# Designing a minibinder against a DUF3575 domain-containing protein

The target, from an Ignavibacteria bacterium: MKKLISLFVLTLMISQLKAQPDKAIMINPLGLFWGVMNVQYEFKYTYENSIALRANFVGYDIGSFSNSAFGLGGSYRWYSKTKPVVGLWYGPSADILFWSAKEKNRIAPATYKSSFVGIGGDVGYKWNFNQFGVEIFGGLRYYFGEIAGLSFGGASLVAGLNLGYLWK

The starting binder, 77 residues long: ESLAESLTRILELLLKKAEKDDTAESYRTVVVAASAAMALAAAIGGMFKAYKAFKKLFKEAEKKEEKLEKVEEEEEQ

Computed backbone of the complex, before any changes:
């Protein structure tokens, strides 16, 4: 009995030591609830740093228009007291959003397009539960672009929850 | 300045211009701009009040566009 328990505990400890992942694929379920399809892929880049890449898509119809927006983003993250990709991190981020709208129910429908750029910084924390990952994050983004020939620019707070799979 | 405030300001400027021009095309510009603002608000998330405001403006401008299209078509005939 005692030898079997000791072997089991040692096996679990070895598995924990070997399980420090350096890659993650995650989805923000709050984004899905809001109607935004999304995915994030993160990988270790240096001893303390990682790169995260994001893609987002939202589609909706309103009035006579079929709208869609496709977003791409990236982050460069520092992990404070741990190795990437688990633990406390912070770093700059950038995003670009491509908006498109097409008229419905016309022979020669008009198409409208614009792009919006966001830059900012984030902080977050990622937990690892036997290759299941949980991440919370918050940040500040400044978005800017042009709509109908008029420039806009403004800050927005962001926050989120990511769930996913971590591996080595 | 917040993103919601910046977008609202642009939409209000376009709406004021449309009220002066009083043409279907000018209100169509407001409709398209409101749609773009809604897309950005939706993609960011957490902008629920702003999204609803942009949607309301979209619908009001769309009604005026449709009315003016009918008037302009009748004047051309």
């Amino acid at each position: 009995m005692k030898k079997l328990i000791s072997l089991f505990v040692l096996t679990l400890m070895i598995s924990q030591l070997k399980a420090q992942p350096d890659k993650a694929i995650m989805i923000n379920p709050l984004g899905l609830f809001w109607g935004v399809m999304n995915v994030q892929y993160e990988f270790k880049y240096t001893y303390e740093n990682s790169i995260a890449l994001r893609a987002n898509f939202v589609g909706y119809d309103i009035g006579s228009f079929s709208n869609s927006a496709f977003g791409l983003g990236g982050s460069y993250r520092w992990y404070s007291k741990t190795k990437p990709v688990v633990g406390l991190w912070y770093g700059p981020s950038a995003d670009i959003l491509f908006w498109s709208a097409k008229e419905k129910n016309r022979i020669a429908p008009a198409t409208y397009k614009s792009s919006f750029v966001g830059i900012g910084g984030d902080v977050g924390y990622k937990w690892n539960f036997n290759q299941f990952g949980v991440e919370i994050f918050g940040g500040l983004r400044y978005y800017f672009g042009e709509i109908a020939g008029l420039s806009f620019g403004g800050a927005s707070l962001v926050a989120g929850l990511n769930l996913g799979y971590l591996w080595k | 300045e917040s993103l919601a405030e910046s977008l609202t300001r642009i939409l209000e400027l376009l709406l004021k211009k449309a009220e002066k021009d009083d043409t279907a095309e000018s209100y169509r510009t407001v409709v398209v701009a409101a749609s773009a603002a809604m897309a950005l608000a939706a993609a960011i998330g957490g902008m629920f009040k702003a999204y609803k405001a942009f949607k309301k403006l979209f619908k009001e401008a769309e009604k005026k566009e449709e009315k003016l299209e009918k008037v302009e078509e009748e004047e051309e005939q």

The site consists mostly of target strands, rich in aromatic and aliphatic side chains. The binder's first helix lies by target L150 and F152, its second crosses target Y60, N67 and W99, and its third reaches target W34 and I62.

All structures and binding effects here are computed predictions, not measurements. Each step alters the best design so far, called the template, and its substitutions are carried forward only if it improves on that design. Substitutions always refer to binder residues.

## The first helix and the central face

Would the L3Q, A33L variant bind less well than the template? Yes, far less well, by prediction. Binder L3, in the first helix, rests against target Y143 and F152, while A33, in the second, only grazes target I147. Polar glutamine may suit the aromatic patch poorly, or leucine may crowd position 33, but the variant cannot be placed reliably enough to tell.

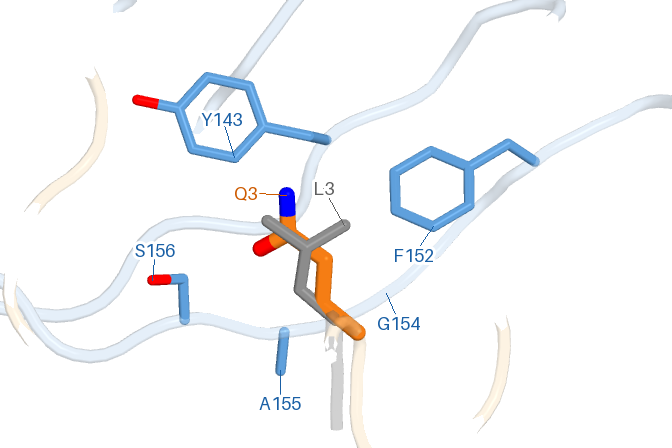
L3Q beside target Y143, F152 and G154 to S156, with the old side chain gray, the new one orange and target residues blue. Each close-up shows one of several predicted models, with close polar atoms joined by dashes; the text goes by what most predictions agree on, which may be fewer bonds.

Does binding get worse or better with A42L and M47Q? Better, the prediction says. In the second helix, leucine trades alanine's backbone hydrogen bond to target W34 for packing against target V58 and Y60. In the following loop, glutamine hydrogen-bonds to target S156, which methionine hardly reaches. Either change could help, and both enter the template.

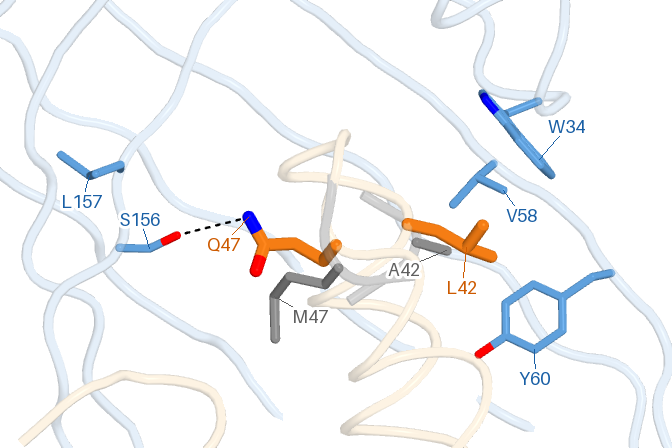
A42L and M47Q with target W34, V58, Y60, S156 and L157.

Are A36V and L40R deleterious to binding? Yes, the predicted loss is large. Valine stays on target W99 but exchanges target I147 for F116, and arginine leaves target F152 for Y143. A charge among these aromatic rings is probably costly, although the branched valine may also fit badly in the middle of the second helix.

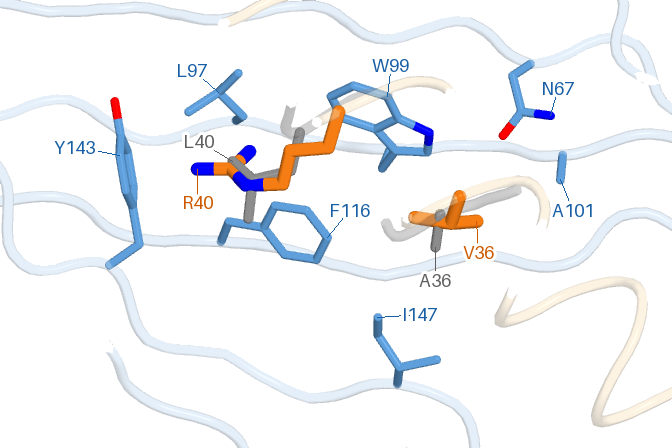
A36V and L40R among target residues including W99, F116, Y143 and I147.

## The interface edges and the second helix

Would the S2D, L3I variant outcompete the template? Plausibly not; their predicted binding is evenly matched. Isoleucine keeps leucine's contacts with target Y143 and F152 and the backbone hydrogen bond to target A155, so it seems an adequate hydrophobic substitute. Position 2 only skims the target with either side chain.

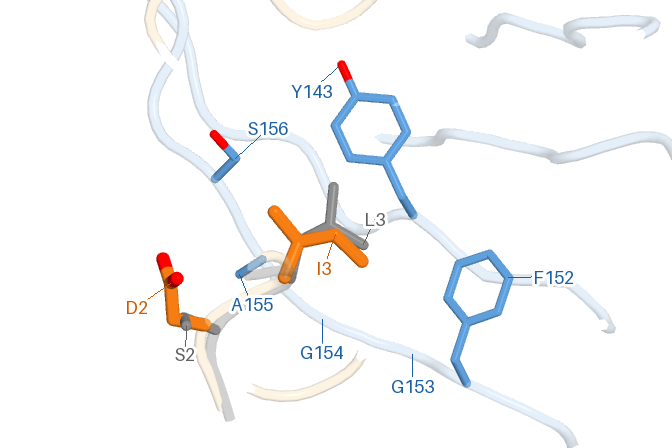
L3I and S2D beside target Y143 and F152 to S156.

Is binding impaired by S2T and E62D? No, it is predicted to be preserved. Threonine remains peripheral. In the third helix, the shorter aspartate gives up glutamate's hydrogen bond to the backbone of target S64, which suggests that this bond contributes little.

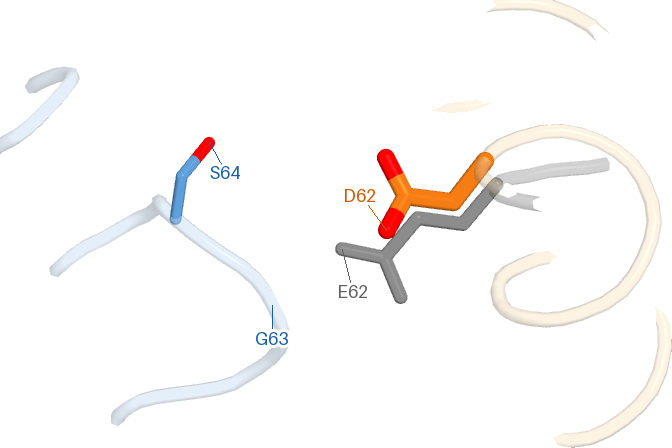
E62D near target G63 and S64.

Would R28A with S35K weaken binding? Yes, the computed drop is steep. Alanine removes a salt bridge to target E103, a hydrogen bond to target Y112 and packing on target F65. Lysine loses serine's hydrogen bond to target N67 and lies against target I62 and F65, an awkward setting for a charge. Either second-helix change could be responsible.

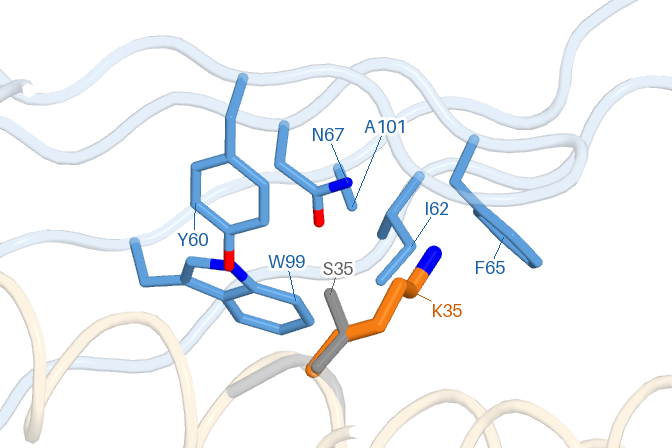
S35K among target residues including Y60, I62, F65 and N67.

Do L3S and A36L make binding worse or better? Worse, according to the prediction. Serine gains hydrogen bonds to target G154 and S156 but no longer covers target Y143. Leucine at 36, like valine before it, reaches target F116 and leaves I147. The new polar bonds apparently cannot offset lost hydrophobic packing, crowding at 36, or both.

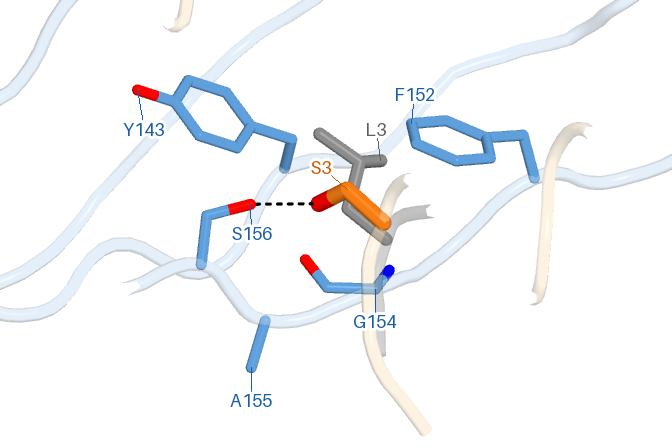
L3S beside target Y143, F152 and G154 to S156.

## The aromatic patches and their surroundings

Is the pair L14V, V32Y deleterious? No, its predicted effect is neutral. Valine draws back from target A148 and L150 at the first helix, while tyrosine keeps position 32's contacts with target F65, W99 and Y112 and adds A148. There seems to be room for a ring here, though a gain and a loss could be cancelling.

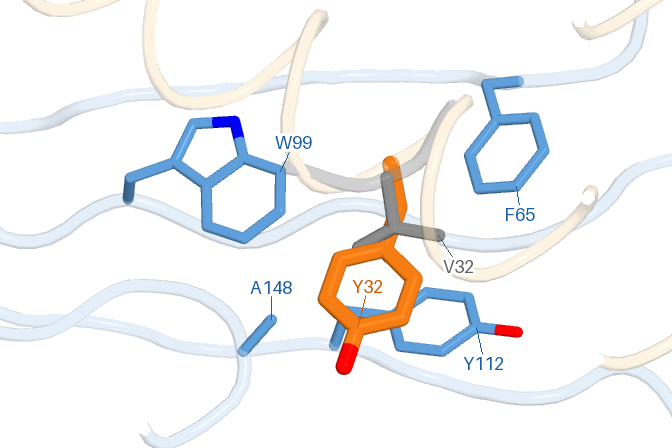
V32Y with target F65, W99, Y112 and A148.

Would the R9E, F48K variant beat the template to the target? Probably not; they are modelled as about equal. Position 9 makes no lasting contact with either charge. In the third helix, lysine lies against target W34 as phenylalanine does, perhaps because its long hydrocarbon stem can stand in for the ring.

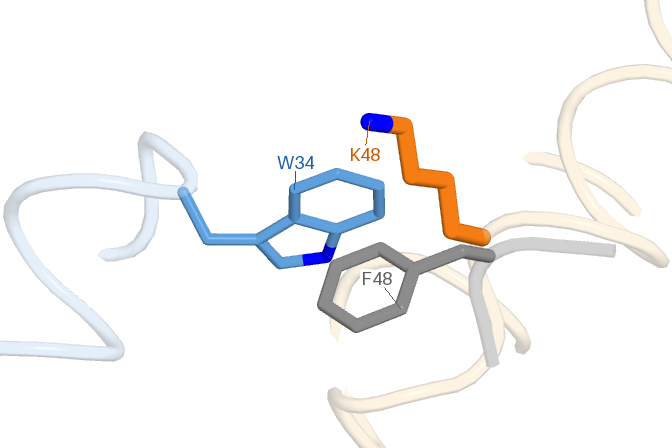
F48K beside target W34.

Do L42F and K55L impair binding? No, predicted binding holds steady. Phenylalanine keeps target V58 and Y60 and adds packing and a backbone hydrogen bond with target W34. Leucine, in the third helix, meets target I62 just as lysine does. The extra contacts bring no evident benefit.

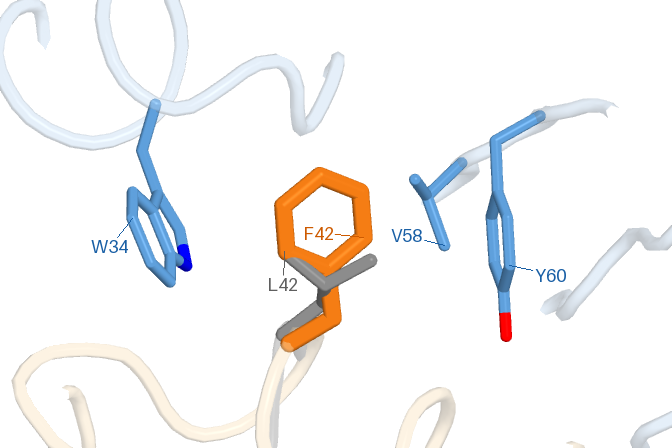
L42F with target W34, V58 and Y60.

Would the V32A, L42P variant bind less well than the template? Yes, much less well in the prediction. Alanine still reaches target Y112 but loses F65 and W99, and proline abandons target V58 and Y60. Proline also lacks the amide hydrogen that a helix uses for bonding, so distortion may compound the lost packing.

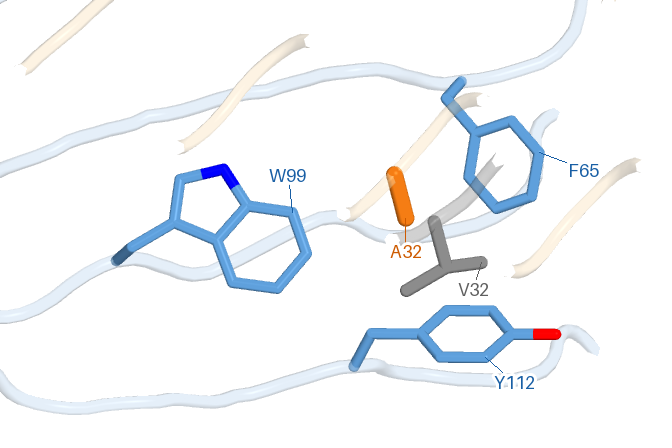
V32A with target F65, W99 and Y112.

Is binding worse or better with L14F and F58Y? Most likely neither, as computed. Phenylalanine at 14 adds target I147 to leucine's contacts. In the third helix, tyrosine gains a hydrogen bond to the backbone of target I62 but loses packing on target G63 and F65, possibly an even trade.

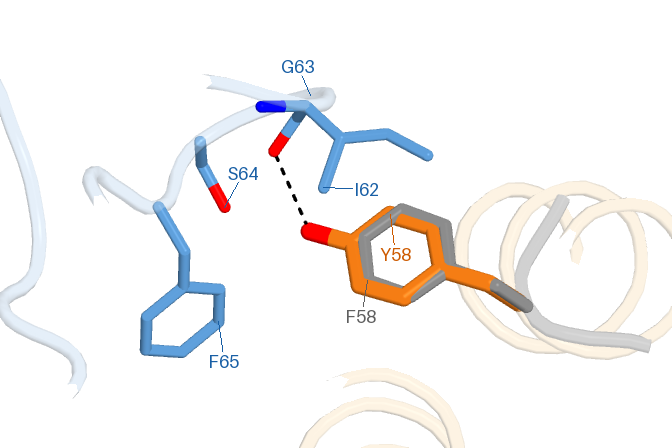
F58Y beside target I62 to F65.

## The middle of the second helix and the rim

Are A39T and E65M deleterious? No, they are predicted to be advantageous. Threonine keeps alanine's contacts with target Y60 and W99, adds packing on target V58, and forms new hydrogen bonds to target Y60 and N67. Its methyl and hydroxyl groups appear well suited to this partly polar spot. Binder position 65 has no stable contact before or after, so threonine is the likelier cause, though it is not tested alone. Both substitutions join the template.

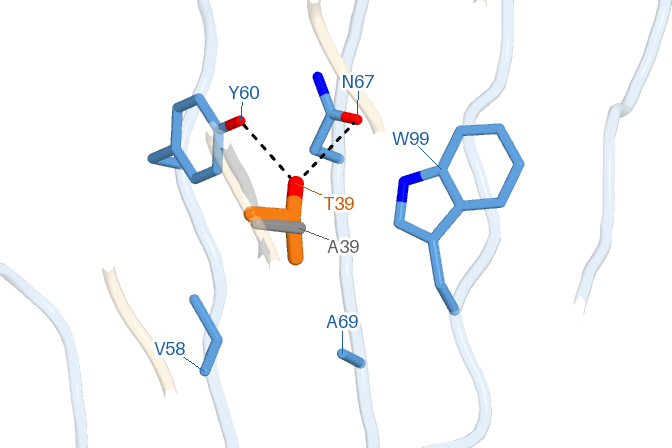
A39T with target V58, Y60, N67, A69 and W99.

Would the S35E, Q47S variant outcompete this new template? No, it would be expected to lose. Glutamate still hydrogen-bonds to target N67, but the backbone bond to target Y60 disappears and a charge again lies by target I62 and F65. Serine at 47 seems too short to keep glutamine's bonds to target S156 and the L157 backbone.

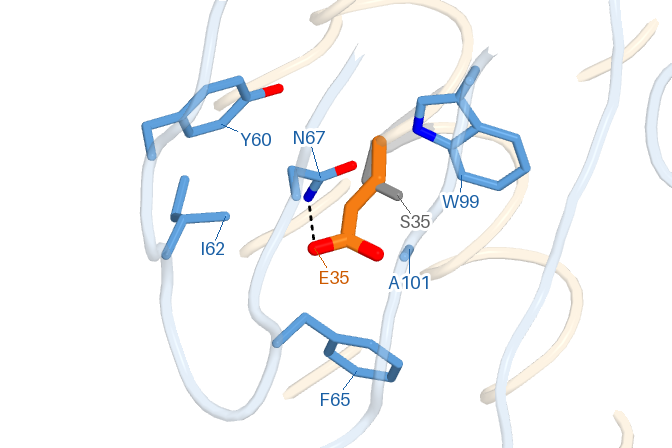
S35E among target residues including Y60, I62, F65 and N67.

Is binding impaired by S2H and E62D? No, the prediction is essentially unchanged. Histidine only brushes target G154 and A155, and aspartate again forfeits the bond to target S64 at no apparent cost.

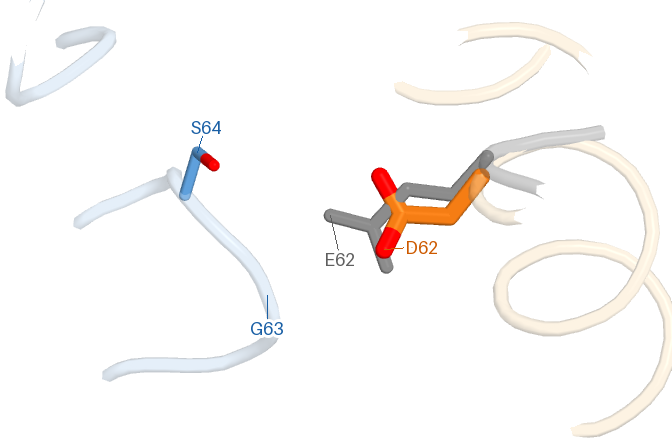
E62D next to target G63 and S64.

Would V32Q with E69I bind less well? No, about as well, as modelled. Glutamine keeps target F65 and Y112 and exchanges W99 for A148. In the third helix, isoleucine removes both a salt bridge to target R106 and a likely repulsion from target E103, changes that may offset each other.

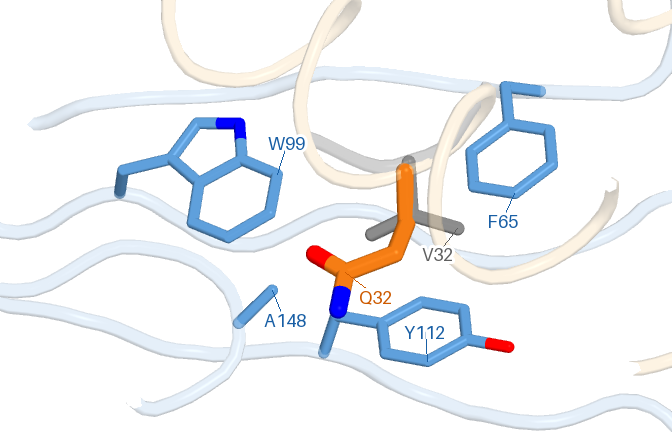
V32Q with target F65, W99, Y112 and A148.

Does binding get worse or better with T39Y and I44W? Far worse, by prediction. Tyrosine loses threonine's hydrogen bonds and its contact with target W99. Tryptophan spreads from target Y143 onto L97 and F116, while binder M38 and L42 both lose target Y60. Despite their new contacts, one or both large rings may be levering the second helix out of place.

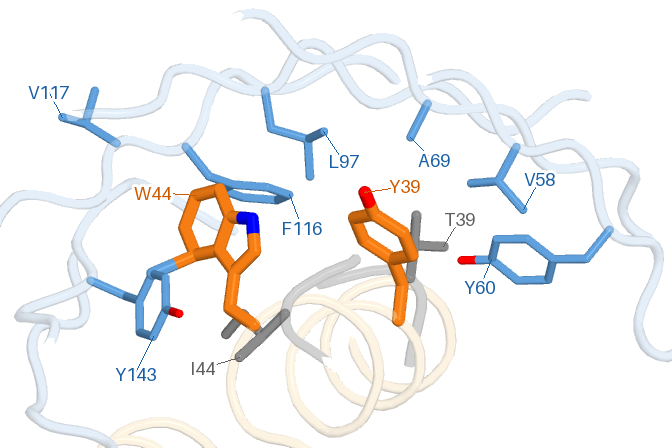
T39Y and I44W among target residues including V58, Y60, L97, F116 and Y143.

Are S2L and E62T deleterious? No, they are computed to be neutral. Leucine gains no real hold at position 2, and threonine lets go of target G63 and S64, again suggesting that neither position matters much.

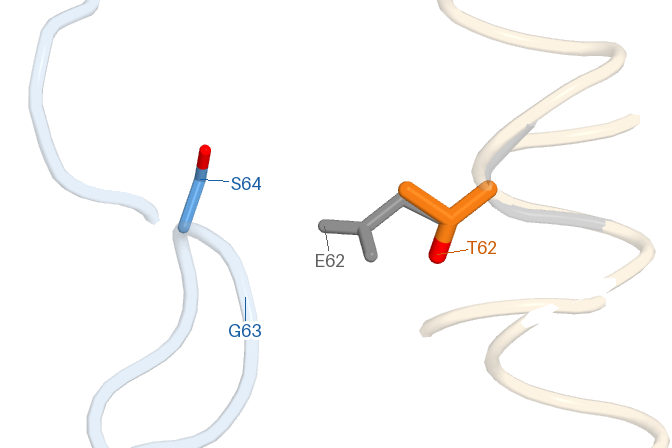
E62T near target G63 and S64.

## What the target wants

The best design carries A39T, L42 in place of alanine, M47Q and E65M. Its interface is confidently modelled, and it is predicted to bind far better than the starting binder.

Its sequence: ESLAESLTRILELLLKKAEKDDTAESYRTVVVAASAAMTLALAIGGQFKAYKAFKKLFKEAEKKMEKLEKVEEEEEQ

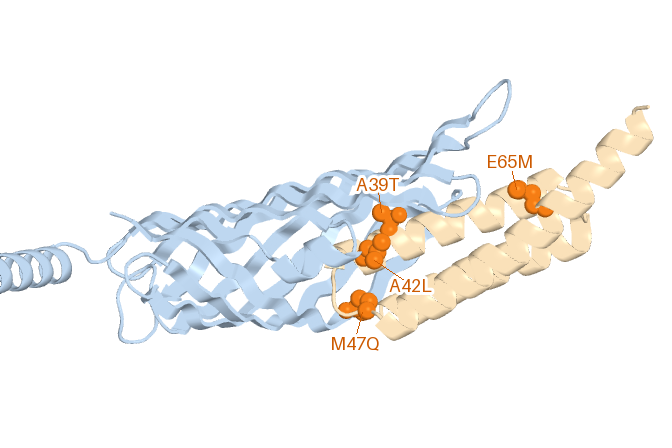
The final complex, with the target pale blue, the binder pale orange and the side chains that differ from the start as orange spheres.

Because the substitutions come in pairs, preferences at single positions are inferences. The predictions favor a second helix that lies close against the target's strands, with small residues at binder positions 35, 36 and 39. Serine at 35 and threonine at 39 supply hydrogen bonds to target Y60 and N67, and alanine at 36 fits against target W99.

Around this center, they favor hydrophobic side chains: leucine or isoleucine at binder position 3 and leucine at 40 by target F152, leucine or phenylalanine at 42 on target V58 and Y60, and isoleucine at 44 on target Y143. Position 32 accepts valine, tyrosine or glutamine. Binder Q47, reaching target S156, and R28, paired with target E103, look worth keeping. Binder positions 2, 9, 14, 48, 55, 58, 62 and 69 tolerate the alternatives tried.

The predictions argue against charges at binder positions 35 and 40, polar residues at 3, added bulk at 36, large rings at 39 and 44, alanine at 32 and proline at 42. On this surface, a side chain that fits appears to count for more than one that simply touches more of the target.